# Minibinder design against an Actinomycetota FMN reductase

Target sequence: MTNTSTHTVAVISGGTSEPSSTRMLADRLAARTIEFAAEKGSVVHAPVVELRPLATDIATAMTSGHRSPALQRAIDTLAAADGLIVSTPIYTAGPSGLVKSFLDVLDTDLLIARPVALAATAGSARHALVVDEQLRSTFAYLRALPIPTAVFAAPEDWADSALNRRIERAAHELVTLVLSGVGTDIRERSWTRYQHAENAAGSLIGGIELDSELMRLATGGA

Starting binder: SEKERILRELKRELLEEVRDFLRSGGVDNFRSAKKMFFKLYRFLYKVEDRVDLDKDEEYKQLITAGFMAIEREDLEALQEVLERMEEWMEQ

Predicted starting complex, target first:
């Protein structure tokens, strides 16, 4: 009998209204993720990062490079998570500018090998492919590990049982990757040595600076 | 069954909450109307497979109309959806 494992899946919601259907889609996906983890004997905590109240802080970080305490706490939440759920409204035929701007202020190595579920809401079914055509490519640039199933909801989808089945498939895929530890294994064996030099890091993110410092010391500092 | 009894009691309690909401004038506020609609929707999708809601054309029309009203920020449409949902749920 093994001990219960505990994991974190950070939920990033780009909804711009209160309440928001974008947040509700994310909450449904998180709830199923938690349920599937529990069936496998694991506890998943799903802290939520709402981007709407951070909109001004994100813009300030983009233009000045300074991160407010609230924005830094949100970034730290992502950095500590074993997996992510990202849910965005579709505006102007793409992921919202708020979501894109938040991703733009992250360090480019923050999400390497991070399991990610991608979700979007839209006013029209014609945008059903935006997640796979645009959002997935952004996470590929960040070297994240998106699950195969993307989740999309237009107004007519919310009453369709196919949405429930798609959410269940996505949640199971996310739990599978998170519980496997694949992201941590890849990062610790494949990527940490690229941060050996004392002048490598441009900013401090959670434990990344400490890991780089420890690696320099472990390799003899030069 | 015991699960069916629990679901009927939860539905009854939710229906009373909707009726109180509609009578209070809270439905005249778009944000409050959205919150009520999302609460109804959250209950309904959790029971979807147990009561064959997939096959209920009025359910599908009401949910679609509700999300369309929210997308368009159309308070009057959302009010009508909530009133029709109350009537539909009572049956």
């Amino acid at each position: 009998m093994t001990n219960t494992s505990t994991h974190t899946v950070a939920v990033i919601s780009g909804g711009t209204s209160e309440p928001s259907s974008t947040r509700m889609l994310a909450d449904r996906l998180a709830a199923r993720t938690i349920e599937f983890a529990a069936e496998k004997g694991s506890v998943v905590h799903a802290p939520v990062v709402e981007l709407r109240p951070l909109a001004t802080d994100i813009a300030t970080a983009m233009t000045s490079g300074h991160r407010s305490p609230a924005l830094q706490r949100a970034i730290d939440t992502l950095a500590a998570a074993d997996g992510l759920i990202v849910s965005t409204p579709i505006y102007t035929a793409g992921p919202s500018g708020l979501v894109k701007s938040f991703l733009d202020v992250l360090d480019t190595d923050l999400l390497i090998a991070r399991p990610v579920a991608l979700a979007a809401t839209a006013g029209s079914a014609r945008h059903a492919l935006v997640v796979d055509e645009q959002l997935r490519s952004t996470f590929a640039y960040l070297r994240a590990l998106p699950i195969p199933t993307a989740v999309f909801a237009a107004p007519e989808d919310w009453a369709d049982s196919a949405l429930n089945r798609r959410i269940e498939r996505a949640a199971h895929e996310l739990v599978t990757l998170v519980l496997s530890g694949v992201g941590t294994d890849i990062r610790e064996r494949s990527w940490t040595r690229y941060q050996h030099a004392e002048n490598a890091a441009g900013s401090l993110i959670g434990g990344i600076e400490l890991d780089s410092e420890l690696m320099r010391l472990a390799t003899g500092g030069a | 069954s015991e699960k069916e009894r629990i679901l009927r009691e939860l539905k009854r309690e939710l229906l009373e909450e909707v009726r109180d909401f509609l009578r209070s004038g809270g439905v005249d506020n778009f944000r409050s109307a959205k919150k009520m609609f999302f609460k109804l929707y959250r209950f309904l999708y959790k029971v979807e497979d147990r009561v064959d809601l997939d096959k209920d054309e009025e359910y599908k029309q009401l949910i679609t109309a509700g999300f369309m009203a929210i997308e368009r920020e159309d308070l009057e449409a959302l009010q009508e959806v909530l009133e029709r949902m109350e009537e539909w749920m009572e049956q």

All structures and binding outcomes described here are computed predictions, and none comes from an experiment.

## Helix 2 and its target contacts

The first variant makes the binder edits p.Lys35Val and p.Tyr41Lys, and scores below the starting design, which serves as the template until another outscores it. Val35 rests on target Pro19 just as the lysine does. Tyr41 lies against target Met24 and Trp158 and hydrogen-bonds to Arg28 and the Trp158 backbone, whereas Lys41 keeps only the Met24 contact. A new salt bridge from binder Glu48 to target Arg28 does not make up the difference. Losing the tyrosine is the likelier cause, although the two edits are not separated.

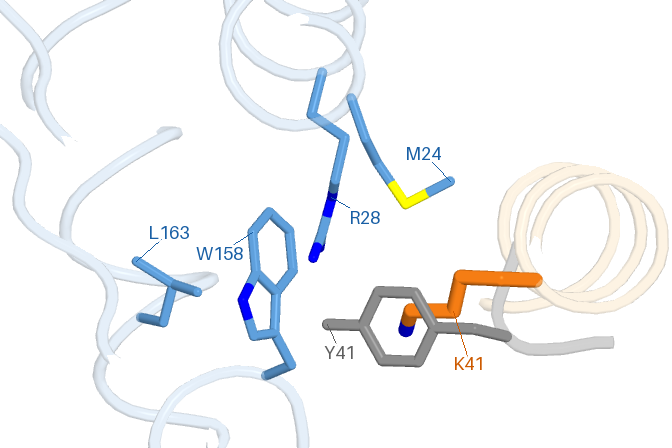
Binder edit p.Tyr41Lys near target Met24, Arg28 and Trp158, with the old side chain in gray, the new one in orange and target residues in blue. Throughout, dashed lines are the polar contacts of just the one model drawn; the text goes by what most predictions agree on, which may be fewer bonds.

With p.Lys35Arg, the binder scores level with the template. Both side chains are long and positively charged, and both lean on target Pro19, so the interface changes little. Lys35 stays.

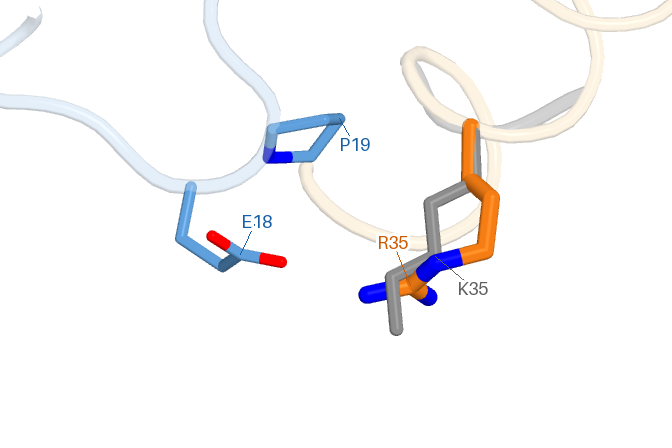
Binder edit p.Lys35Arg beside target Glu18 and Pro19.

The edit p.Tyr45Asn leaves predicted stability about where it was, and is not kept. Tyr45 sits against target Arg28, while the shorter asparagine only grazes Arg28 and Asn164. Binder Glu48 and Asp54 also stop packing against target Ser161. This tyrosine's ring appears to be dispensable.

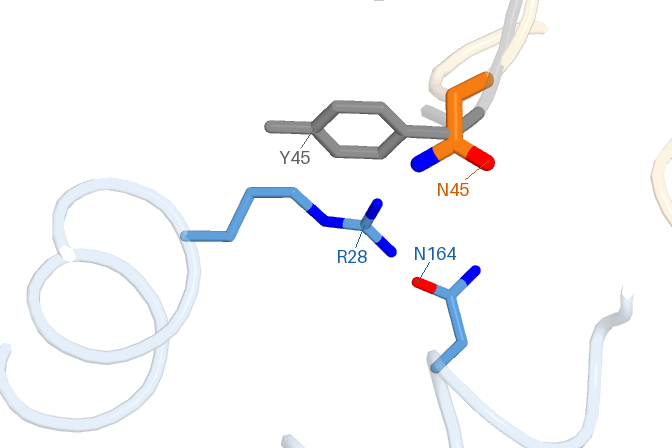
Binder edit p.Tyr45Asn with target Arg28 and Asn164.

Next, p.Glu48Leu neither stabilizes nor destabilizes the modelled complex appreciably. Glu48 hydrogen-bonds to target Asn164 and the Ser161 backbone, but leucine has no polar side-chain group and finds no lasting contact. Binder Phe67 also loses touch with target Met24. The glutamate's bonds may be worth little, as is common where water competes for them. The template is unchanged.

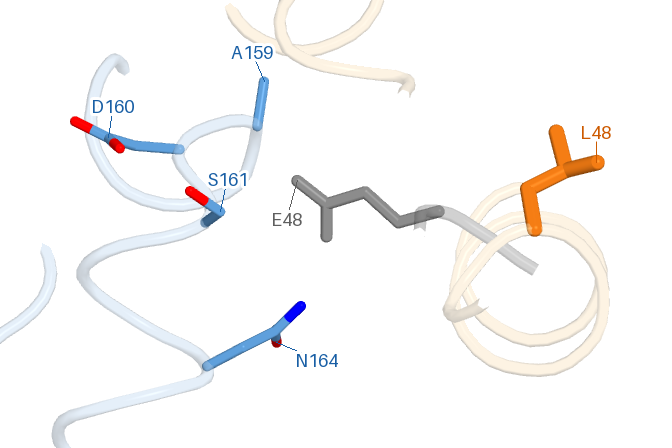
Binder edit p.Glu48Leu near target Ala159, Asp160, Ser161 and Asn164.

## Helix 2 and the neighboring helices

Combining p.Tyr45Asn with p.Met89Leu is predicted to stabilize the complex, and this variant becomes the template. Asn45 trades the tyrosine's packing on target Arg28 for glancing contacts with Arg28, Trp158 and Asn164, and binder Tyr59 lets go of target Ala159. Position 89, on helix 4, has no sustained target contact as either residue, so the contacts do not explain the gain. Since p.Tyr45Asn alone is neutral, leucine may help through the binder's own fold, by itself or together with Asn45.

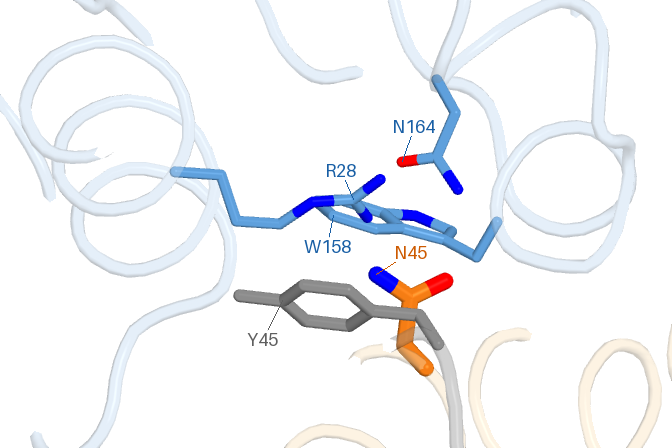
Binder edit p.Tyr45Asn alongside target Arg28, Trp158 and Asn164.

On helix 3, p.Ile70Val scores about the same as the new template and is not carried forward. Neither residue makes regular contact with the target, and the binder seems to tolerate one carbon fewer here.

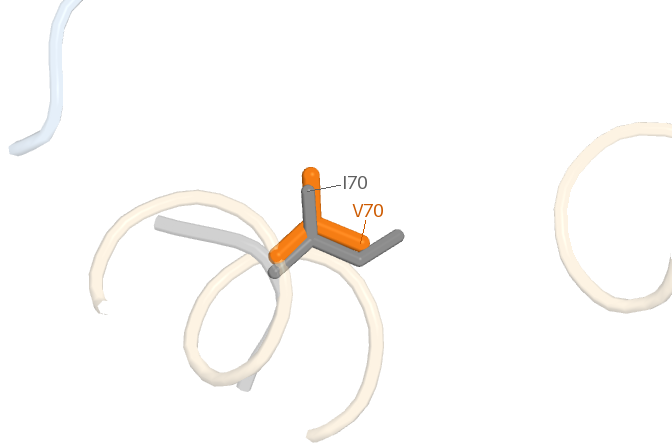
Binder edit p.Ile70Val, with no target residue near enough to be drawn.

Back on helix 2, p.Tyr41Asp is predicted to destabilize the complex severely. Aspartate forms a salt bridge with target Arg28, but gives up the packing on Met24 and Trp158 and the hydrogen bond to the Trp158 backbone. Elsewhere, binder Phe67 loses target Met24 and binder Asp54 no longer packs on Ser161, while binder Asn45 and Glu71 gain contacts with Arg28 and Pro155, respectively. This single edit isolates the importance of Tyr41. A short, charged side chain probably cannot replace a ring that covers nonpolar surface and also places a hydroxyl among polar partners.

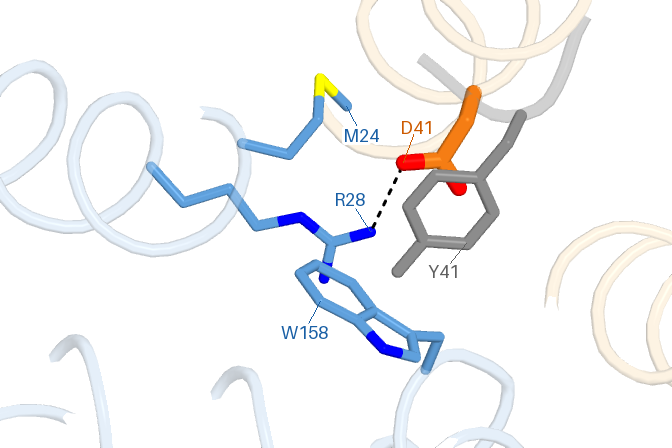
Binder edit p.Tyr41Asp facing target Met24, Arg28 and Trp158.

## Around target Ala159 and Ser161

The pair p.Asp54Ala and p.Met68Ile makes no real difference to the score and is set aside. Asp54, in the loop between helices 2 and 3, touches and hydrogen-bonds to target Ser161, whereas alanine only brushes Ser161 and Ala159. On helix 3, Ile68 takes over the methionine's nonpolar contact with target Pro155. Unless the edits offset each other, the loop's hydrogen bond contributes little.

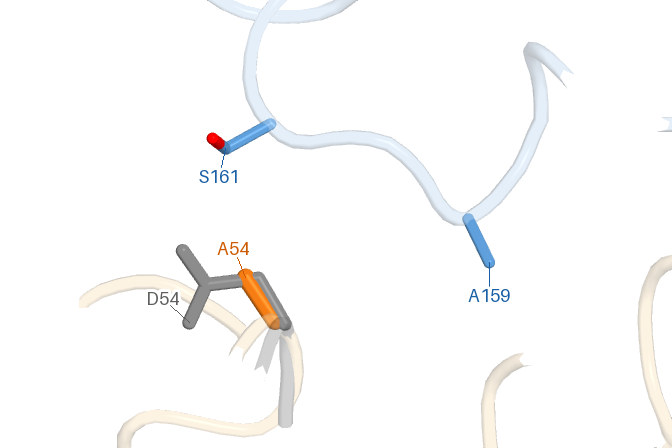
Binder edit p.Asp54Ala next to target Ala159 and Ser161.

A variant carrying p.Asp54Phe also scores on a par with the template, so Asp54 remains. The ring lies against target Ser161 without the aspartate's hydrogen bond, and binder Tyr59 regains target Ala159. With both small and bulky residues tolerated, this position appears to be loosely constrained.

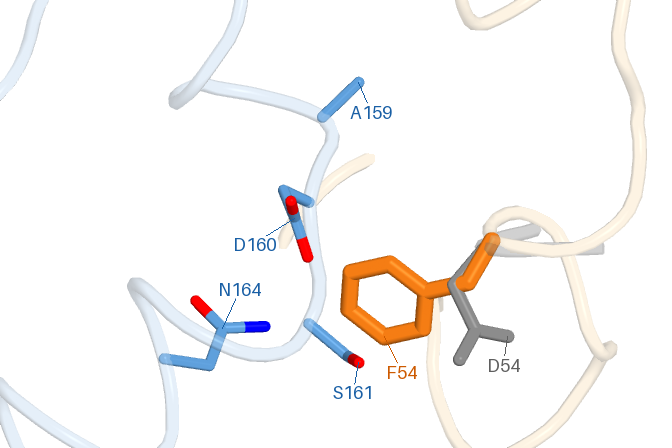
Binder edit p.Asp54Phe near target Ala159, Asp160, Ser161 and Asn164.

The edit p.Glu48Gln scores above the template and joins Asn45 and Leu89 in a new one. Glutamate's hydrogen bond to target Asn164 gives way to glutamine packing against Ala159, and binder Tyr59 returns to Ala159 as well. Better coverage of this alanine may be what helps. Removing a negative charge near target Asp160 could contribute, but is unlikely to be the whole reason: the earlier p.Glu48Leu also removes the charge, makes no Ala159 contact and brings no gain.

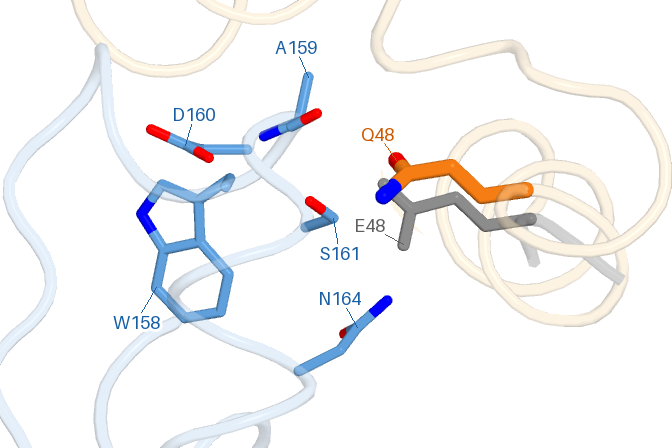
Binder edit p.Glu48Gln with target Trp158, Ala159, Asp160, Ser161 and Asn164.

## The surface around target Met24

Together, p.Tyr41Ile and p.Glu71Arg score far below the template. Ile41 keeps the tyrosine's contact with target Met24 but loses Trp158 and both hydrogen bonds. Arg71, on helix 3, touches target Gly123 as the glutamate does. Binder Arg42 also loses target Met24, while binder Asp49 gains a hydrogen bond to Asn164. The charge reversal at 71 may share the blame, but the result matches the lysine and aspartate variants at 41 and suggests that nonpolar character alone cannot stand in for tyrosine.

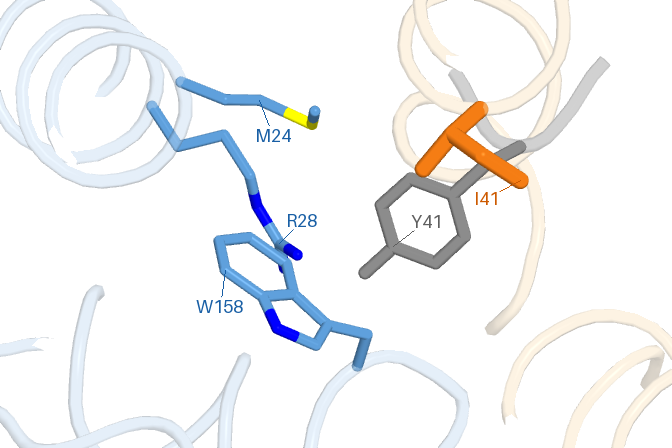
Binder edit p.Tyr41Ile near target Met24, Arg28 and Trp158.

For p.Phe38Trp, the prediction is a strongly destabilized complex. Tryptophan touches the same target residues as phenylalanine: Pro19, Ser20, Ser21 and Met24. The losses fall on its helix 2 neighbors, as Lys34 gives up its hydrogen bond to target Ser17 and Arg42 its contact with Met24. The larger ring system probably fits poorly and shifts the helix against the target. Phe38 is retained.

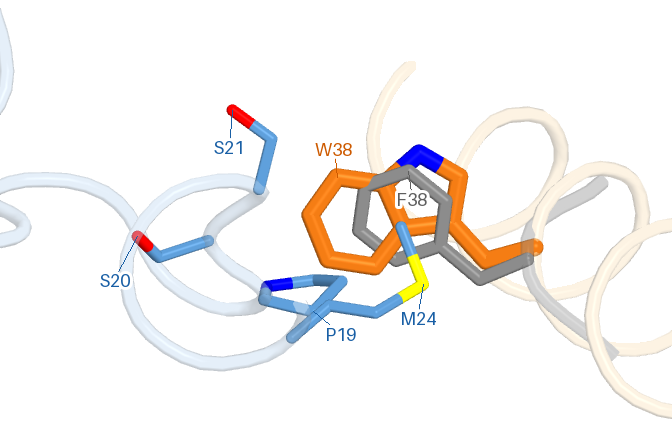
Binder edit p.Phe38Trp against target Pro19, Ser20, Ser21 and Met24.

## The target stretch from Trp158 to Asn164

Making p.Gln48Leu and p.Ile63Val together leaves the score essentially unchanged, and neither is adopted. In this background Leu48 reaches target Ala159, as glutamine does, and adds Ser161. Val63, on helix 3, preserves the isoleucine's contacts with target Trp158 and Ala159, and binder Asn45 gains a hydrogen bond to Asn164. The outcome is consistent with the idea that covering Ala159 matters more than the exact side chains that do it.

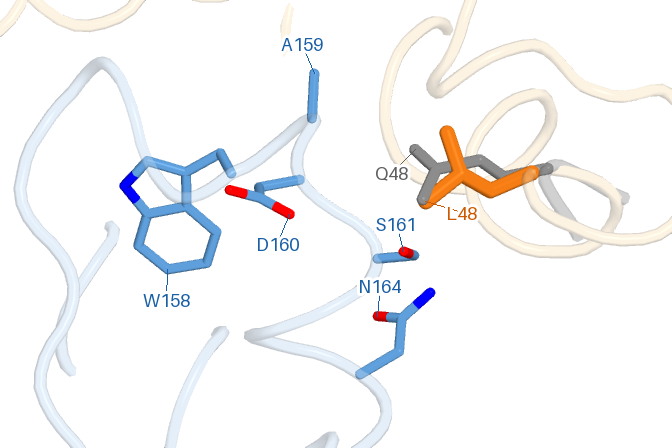
Binder edit p.Gln48Leu beside target Trp158, Ala159, Asp160, Ser161 and Asn164.

In the loop, p.Asp54Asn is predicted to leave the complex about as stable as before. Asparagine keeps the hydrogen bond to target Ser161 but not the packing, and binder Asp49 forms another bond to that serine. Neutralizing position 54 offers no evident benefit, so the template keeps its aspartate.

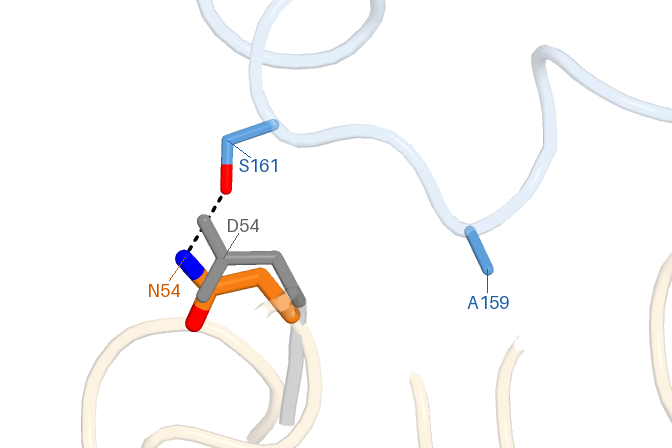
Binder edit p.Asp54Asn with target Ala159 and Ser161.

The helix 3 edits p.Tyr59Asn and p.Lys60Gln put the variant far below the template in score. Both original residues pack against target Ala159. Gln60 still does, but Asn59 makes no stable target contact, and binder Thr64 loses target Pro155. The missing ring is a plausible cause. However, an earlier template scores well without the Tyr59 contact on Ala159, so the ring may also support the binder's fold. Loss of the lysine's charge cannot be ruled out either.

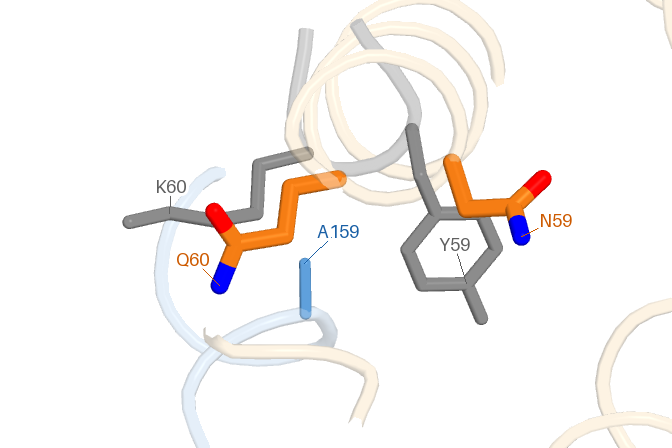
Binder edits p.Tyr59Asn and p.Lys60Gln near target Ala159.

With p.Gln48Met, the variant scores alongside the template, and glutamine stays. Methionine keeps the contact with target Ala159 and adds one with Ser161. Like leucine in this background, it suggests that an uncharged side chain reaching Ala159 is enough, with no need for an amide.

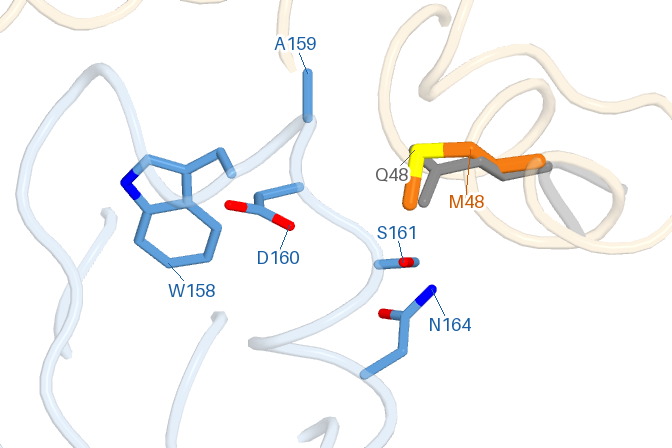
Binder edit p.Gln48Met near target Trp158, Ala159, Asp160, Ser161 and Asn164.

## The resulting complex

The best design carries p.Tyr45Asn, p.Glu48Gln and p.Met89Leu. It scores far above the starting design, and its interface is predicted with confidence.

Final binder: SEKERILRELKRELLEEVRDFLRSGGVDNFRSAKKMFFKLYRFLNKVQDRVDLDKDEEYKQLITAGFMAIEREDLEALQEVLERMEEWLEQ

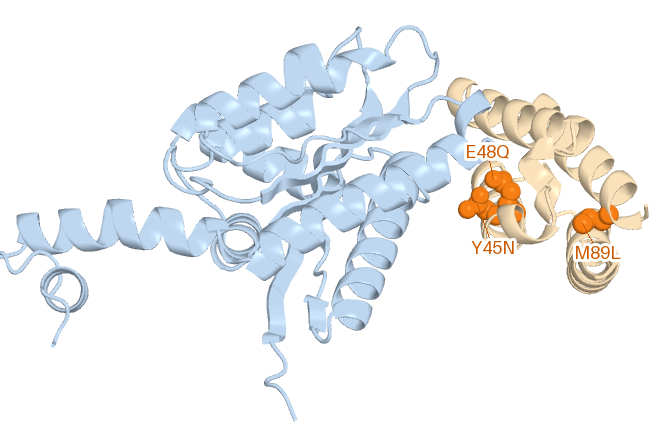
The whole final complex, with the target in pale blue, the binder in pale orange and side chains that differ from the start as orange spheres.

## What the target asks of a binder

The predictions favor two aromatic anchors on binder helix 2. Tyr41 covers target Met24 and Trp158 while hydrogen-bonding to Arg28 and the Trp158 backbone, and Phe38 fits against Pro19, Ser20, Ser21 and Met24. Binder Phe67 on helix 3 meets the same Met24 and Trp158 surface, and binder Arg31 and Lys34 make polar contacts along target Ser17 to Pro19, though these three positions are never varied.

Around target Ala159, the models favor keeping binder Tyr59 and Lys60, a nonpolar residue at 63, and an uncharged side chain at 48 that reaches the alanine, whether glutamine, methionine or leucine. Asn45 and Leu89 are favored as a pair. Binder positions 35, 54, 68 and 70 appear to leave room for substitution.

The predictions weigh against enlarging Phe38 to tryptophan, replacing Tyr59 and Lys60 together with amide side chains, and trading Tyr41 for a charged or aliphatic residue, even when the trade offers a salt bridge to target Arg28.